Side-chain swaps in a minibinder against TonB

The target is the energy transducer TonB from Desulfuromonadales, or possibly one domain of it. The site is a beta strand near its C-terminus, together with a neighbouring loop and part of a helix. The binder is a 94-residue miniprotein.

Target sequence: MGEELLQASFGTREGPKVVGLKPEYPLRARRLNKEGLVLVQLHLDRKGKLNQARVVEKAGYGFDEAALTAVKEAKFLPASRNGQSVACLALLPIRFRLRAGL

Starting binder sequence: NKIEAGDYLSEKIKEEILKKVKKAYEKVKKTGKPTEYVANIYFSNGIPIRIYFVLENGKPKLKIYMESYSPEEEDKKIEKELDELIERIKKVLQ

Modelled complex:
Amino acid sequence: MGEELLQASFGTREGPKVVGLKPEYPLRARRLNKEGLVLVQLHLDRKGKLNQARVVEKAGYGFDEAALTAVKEAKFLPASRNGQSVACLALLPIRFRLRAGL
Amino acid sequence: NKIEAGDYLSEKIKEEILKKVKKAYEKVKKTGKPTEYVANIYFSNGIPIRIYFVLENGKPKLKIYMESYSPEEEDKKIEKELDELIERIKKVLQ
């Protein structure tokens, strides 16, 4: 296919939206007190169906797998352009943060 | 153990969390389990906050985990709320 996808960003007005994203902090990362950022590239069709998800920036410690699992279980609304739903290639950052006390 | 916080931690919600923390602290000391669940907190932006005690070298350590896909500015506001909560917890458990 020589067709090019619109590149879009979550959090913009015309970008795709995610619903029900529930990443789970990996046990290994909890035990090792690791934090991480995973960048996931999503191919969404014009109906918001997830065609492909790929980690483009890894964090290790199980974060990458947790992010992919969450993305595959989530639902998406498509990107729009000129008021019409379009397919897109979009980046979704998923952050895993830890606060420790005592 | 599910706490709906809205945009910030009210004093009433902080008091509820402190009660759960104190109960979990005593339970982990009594049982010696490697982890003890305390609570989940849900802010209005959908970010879940999970609080546990984890035994490290025989001592209960408080751990708070956040998984976010929100803008970083929103995360910073929540982190400030959590820092204040942690300071309250330290005072209660001293």

All structures and outcomes here are computed, with each effect judged by comparing predicted interfaces, and nothing is measured.

In the starting model, the binder's fourth strand pairs backbone to backbone with the target strand running from Arg95 to Leu102. Acidic residues on the binder's second helix face the target's Arg95, Arg97 and Arg99. On the other side lie the target's loop from Leu21 to Tyr25 and its helical Arg30. Every swap is made in the binder, and each variant is compared with the baseline, the best design up to that point.

Arg50Asp leaves predicted binding essentially unchanged. Arg50, on the binder's third strand, sits near the like charge of the target's Arg30, and aspartate turns that encounter into a salt bridge. The binder's Tyr52 also gains a hydrogen bond to Arg30, and its Tyr69 one to the target's Leu21 backbone. These contacts bring no net benefit, perhaps because exposed polar groups are already well served by water. The baseline stays.

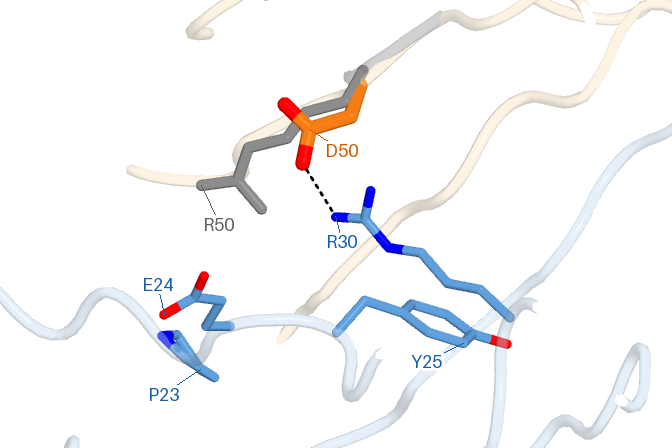
Arg50Asp near the target's Pro23, Glu24, Tyr25 and Arg30, with the old side chain in gray, the new one in orange and target residues in blue. Here and below, any dashes link polar atoms that lie close in one sampled model; the text counts only contacts that most of the models share.

The Lys61Val variant is predicted to bind more tightly. Early in the fourth strand, Lys61 hydrogen-bonds to the backbone of the target's Leu102, whereas valine only grazes Gly101. Elsewhere, the binder's Tyr52 and Glu67 gain hydrogen bonds to the target's Arg30 and Tyr25 backbone, respectively. Beta-branched valine favors a strand conformation, so it may steady the pairing strand. This variant becomes the baseline.

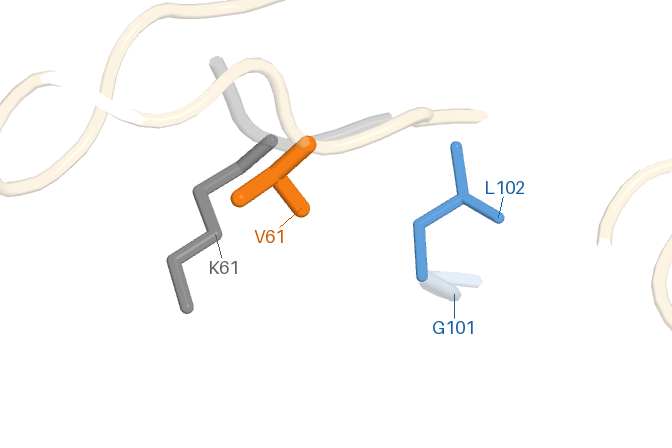
Lys61Val beside the target's Gly101 and Leu102.

With Glu67His, predicted binding is much weaker. Glu67, further along the same strand, lies against the target's Pro23, Tyr25 and Phe96 and hydrogen-bonds to the Tyr25 backbone. Histidine bonds to the Pro23 backbone instead and stops packing against Tyr25, while the binder's Arg50 gains a salt bridge to the target's Glu24. A rigid ring may fit this space less well than a flexible chain. Glutamate stays.

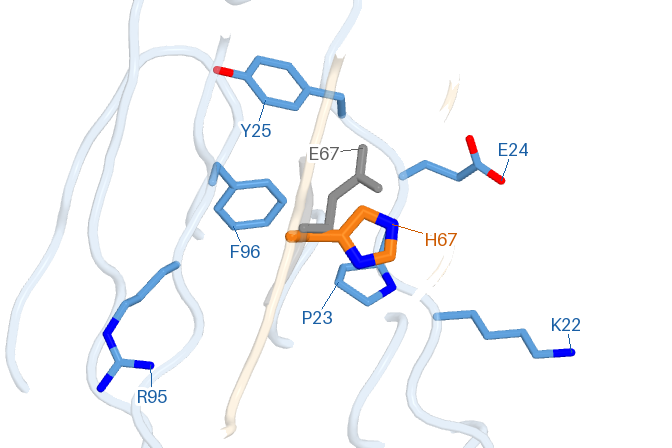
Glu67His among the target's Pro23, Glu24, Tyr25 and Phe96.

Arg50Val greatly reduces predicted binding. In this baseline Arg50 only brushes the target's Pro23 and Glu24, yet with valine the binder can no longer be placed reliably on the target. Such light contacts do not explain the loss. Since aspartate was tolerated earlier, the position may need polarity more than a particular charge. The swap is dropped.

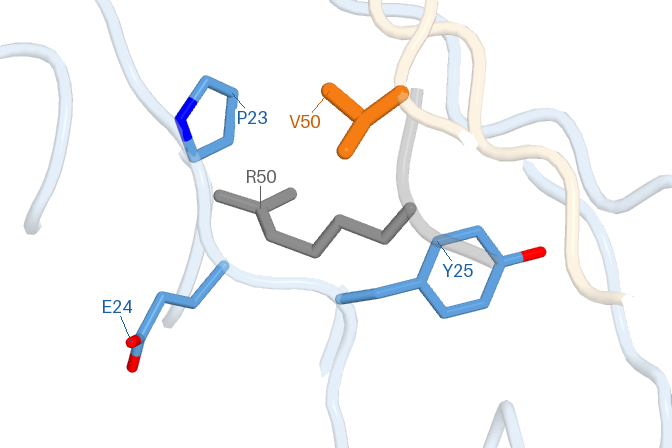
Arg50Val next to the target's Pro23, Glu24 and Tyr25.

The Glu67Phe variant is predicted to bind more weakly. Phenylalanine keeps the packing against the target's Pro23, Tyr25 and Phe96 and adds Glu24, but cannot hydrogen-bond to the loop backbone. The binder also gains the salt bridge from Arg50 to Glu24, and its Tyr69 and Ile86 reach the target's Leu92 and Arg99, respectively. The extra contacts apparently fail to compensate for a bulky ring with no polar tip, and the baseline holds.

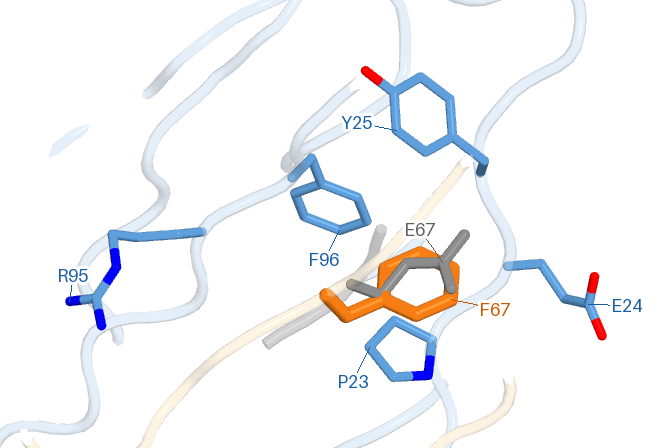
Glu67Phe with the target's Pro23, Glu24, Tyr25 and Phe96.

Predicted binding is far weaker with Glu79Val. From the second helix, Glu79 forms salt bridges with the target's Arg97 and Arg99 and rests against the latter. The valine variant has no dependable docked arrangement. Losing a negative charge between these arginines is a likely cause, though valine is also a poor helix former. Glu79 is retained.

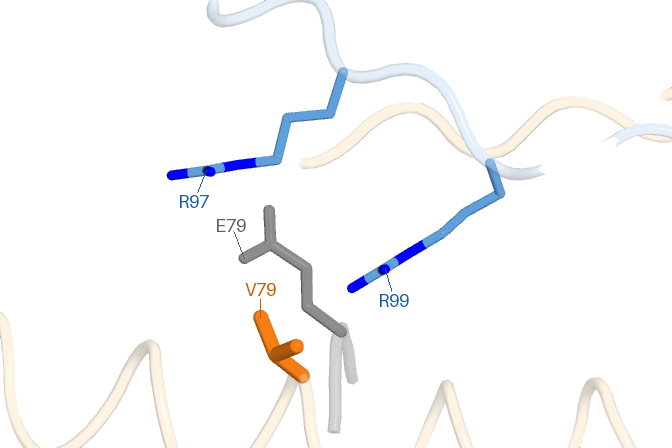
Glu79Val facing the target's Arg97 and Arg99.

Pro71Val is also predicted to bind much more weakly. Pro71, in the loop leading into the second helix, makes only glancing contact with the target's Arg95, yet the complex becomes uncertain without it. Proline restricts the backbone, so its role may be to shape the turn that positions the acidic helix. It remains in place.

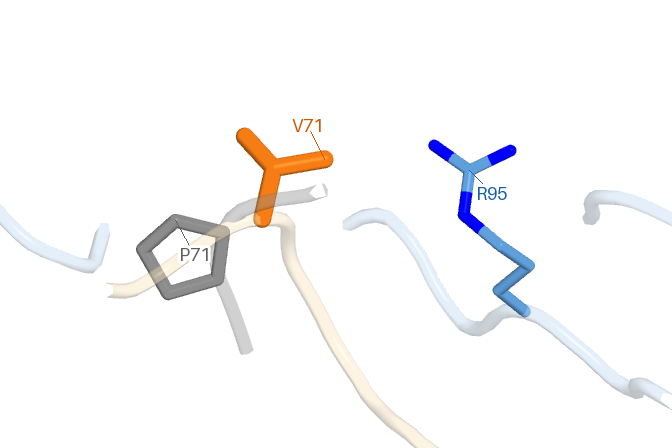
Pro71Val near the target's Arg95.

For Ser70Gln, predicted binding is sharply reduced. Ser70, in the same loop, hydrogen-bonds through its backbone to the target's Arg95, and glutamine preserves that bond. The contacts therefore do not account for the result, although a longer side chain could crowd the turn. Serine is kept.

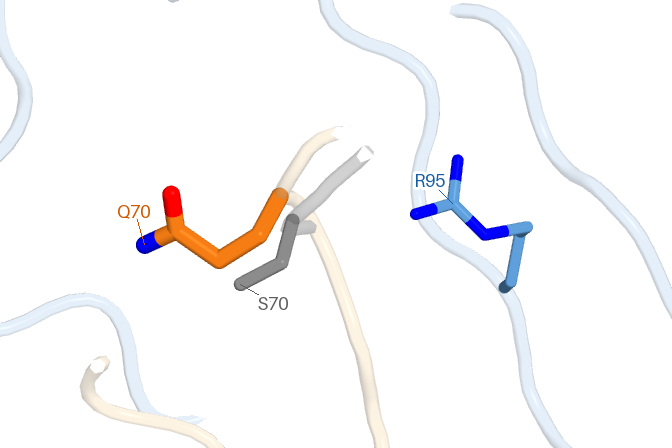
Ser70Gln alongside the target's Arg95.

Met66Ala makes predicted binding much weaker. Met66, in the middle of the fourth strand, pairs with the backbone of the target's Arg97 and packs against that residue. Alanine could in principle make the same backbone bond, but the prediction no longer settles on a binding mode. This suggests that the long nonpolar side chain matters, by covering the aliphatic part of the arginine or by supporting the binder's fold. The swap is discarded.

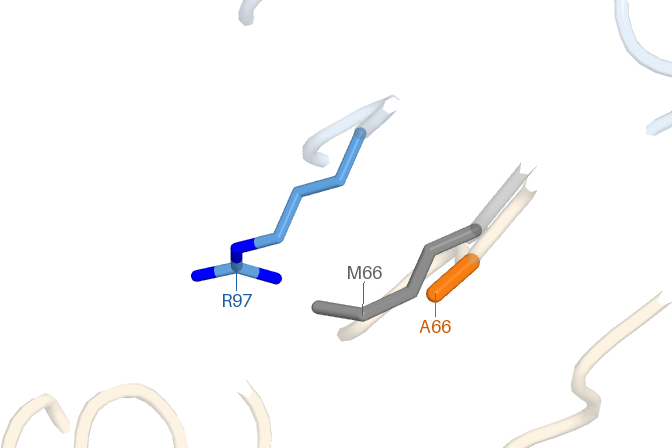
Ile64's strand neighbour swap Met66Ala, beside the target's Arg97.

Ile64Ala likewise causes a large drop in predicted binding. Ile64 meets the target through backbone pairing with Arg99, and with alanine the binder's position becomes doubtful. Because that contact does not involve the side chain, the cause is probably indirect: isoleucine's bulk and strand preference may hold the pairing edge in shape. The baseline is unaltered.

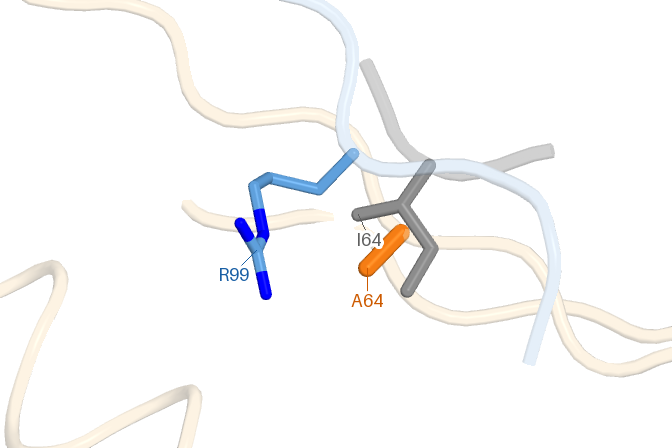
Ile64Ala opposite the target's Arg99.

Glu67Gln improves predicted binding. Glutamine retains glutamate's packing against the target's Pro23, Tyr25 and Phe96, while the hydrogen bond moves from the Tyr25 backbone to that of Pro23. The binder's Arg50 pairs with the target's Glu24, and its Glu56 bonds to Asn33. Histidine also produced the Pro23 bond and the Glu24 salt bridge, so these alone cannot explain the gain. Glutamine plausibly combines a slim, flexible shape with a neutral amide that can donate to a backbone carbonyl. Gln67 joins Val61 in the new baseline.

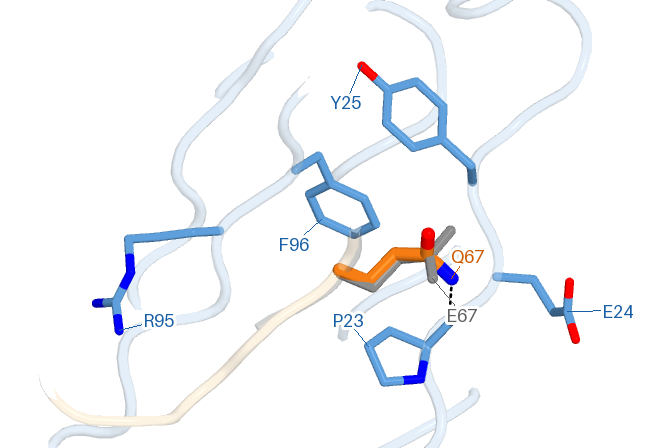
Glu67Gln amid the target's Pro23, Glu24, Tyr25 and Phe96.

Predicted binding is about the same with Tyr69Asn. Just past the fourth strand, Tyr69 lies on the target's Val18 and Leu21. Asparagine touches Leu21 and Leu92 instead, and the bond from the binder's Glu56 to the target's Asn33 disappears. The aromatic ring seems to add little on this nonpolar patch, but the swap offers no advantage and is not adopted.

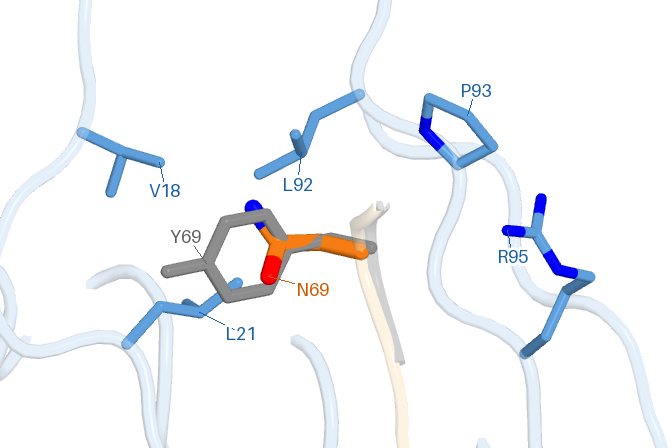
Tyr69Asn by the target's Val18, Leu21 and Leu92.

With Pro48Ile, the binder is predicted to bind more tightly. Pro48, on the third strand, has no consistent target contact, whereas isoleucine packs against the target's Lys22, as the binder's Tyr42 now does too. Arg50 gains a hydrogen bond to the target's Pro23 backbone, and Tyr52 packs against Arg30. In exchange, the binder's Phe53 leaves Leu102, Glu56 releases Asn33, and Leu62 loses its backbone bond with Gly101. Isoleucine may help both by covering the lysine's hydrocarbon stem and by suiting a strand better than proline. The baseline now carries Ile48, Val61 and Gln67.

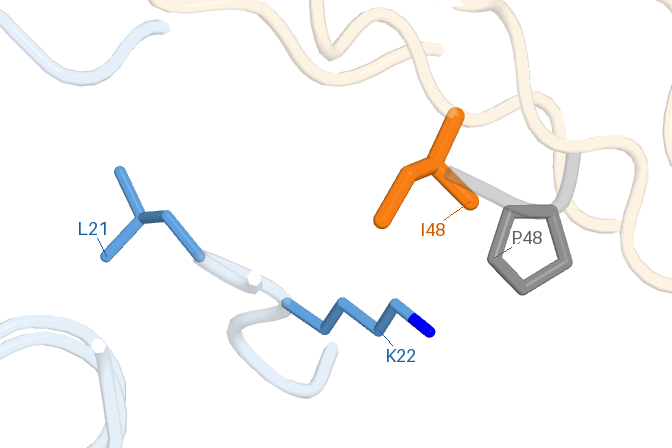
Pro48Ile next to the target's Leu21 and Lys22.

Gln67Ala is predicted to bind far more weakly. In this baseline, Gln67 bonds to the target's Pro23 backbone and packs against Phe96, and alanine keeps only the Phe96 contact. The binder's Ile64 gains packing on Arg99, but Lys63 comes away from the target's Gly101 and Tyr69 from Ile94. A methyl group is presumably too short to tie the binder to the target loop, so glutamine stays.

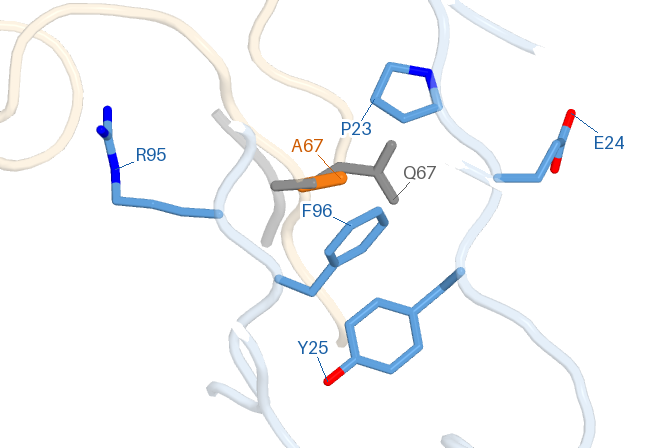
Gln67Ala with the target's Pro23, Tyr25 and Phe96.

Tyr69Asn, tried on the current baseline, again leaves predicted binding little changed. Tyrosine now spreads across the target's Val18, Leu21, Leu92 and Ile94, while asparagine touches only Leu21. That so much packing can go without a clear penalty suggests that this patch is peripheral. Tyr69 remains.

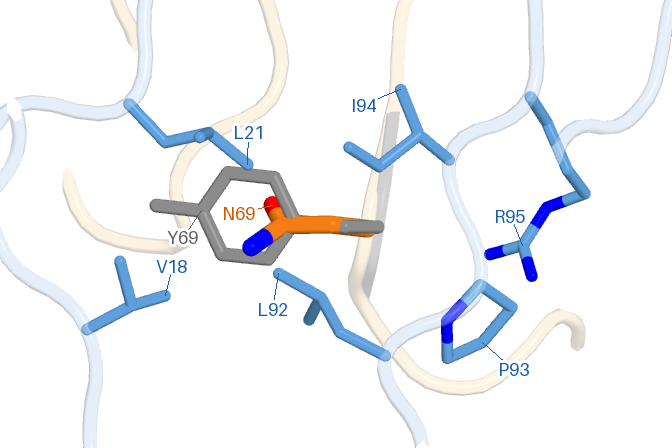
Tyr69Asn over the target's Val18, Leu21, Leu92 and Ile94.

Ser70Ala makes no appreciable difference to predicted binding. The backbone hydrogen bond to the target's Arg95 persists, though the binder's Tyr69 loses touch with Ile94. Set beside the glutamine result, this implies that small size matters at position 70 and the hydroxyl does not. The baseline keeps serine.

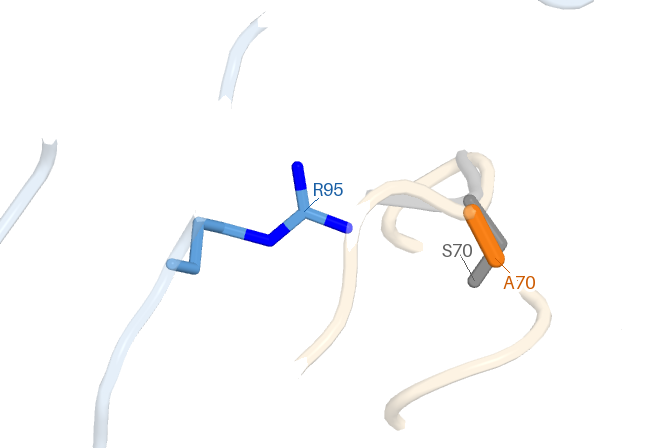
Ser70Ala adjacent to the target's Arg95.

Predicted binding is greatly reduced by Ser68Pro. At the end of the fourth strand, Ser68 pairs with the backbone of the target's Arg95 and also hydrogen-bonds to it through a side chain. With proline, no trustworthy complex emerges. Proline lacks both the hydroxyl and a backbone amide hydrogen, and its ring probably distorts the strand pairing. The swap is not carried forward.

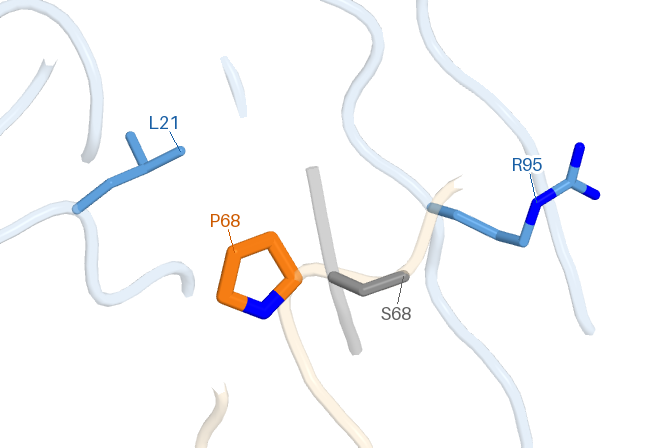
Ser68Pro near the target's Leu21 and Arg95.

The best design overall combines Pro48Ile, Lys61Val and Glu67Gln. It is predicted to bind much more tightly than the starting binder, and its interface is modelled with confidence.

Final binder sequence: NKIEAGDYLSEKIKEEILKKVKKAYEKVKKTGKPTEYVANIYFSNGIIIRIYFVLENGKPVLKIYMQSYSPEEEDKKIEKELDELIERIKKVLQ

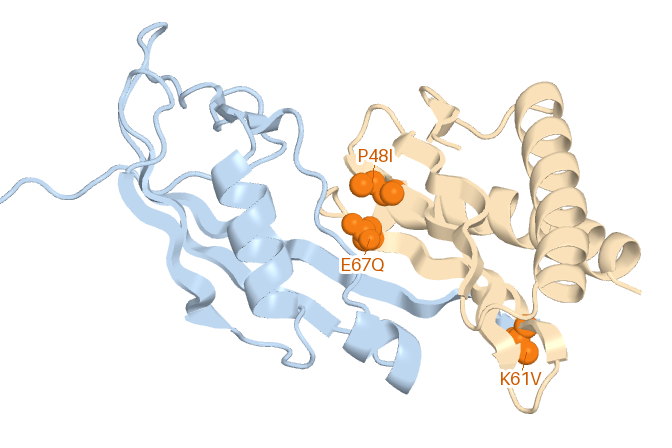
The whole final complex, with the target in pale blue, the binder in pale orange and the side chains that differ from the start as orange spheres.

For this target, the predictions favor an unbroken binder strand paired with the target's Arg95 to Leu102, here through Leu62, Ile64, Met66 and Ser68. They favor substantial nonpolar side chains at binder positions 64 and 66 and valine over lysine at 61. Acidic helix residues face the target's arginines: Glu79 is supported by a direct swap, while Glu72, Asp75 and Asp83 form modelled salt bridges that remain untested.

Toward the target's loop, the predictions prefer glutamine at binder position 67, reaching the Pro23 backbone, and isoleucine at 48, against Lys22. Position 50 appears to accept either charge, and 69 accepts tyrosine or asparagine. The turn fares best with a small residue at 70 and proline at 71. The changes to avoid are rings or alanine at 67, alanine at 64 or 66, proline at 68, glutamine at 70, and valine at 50, 71 or 79.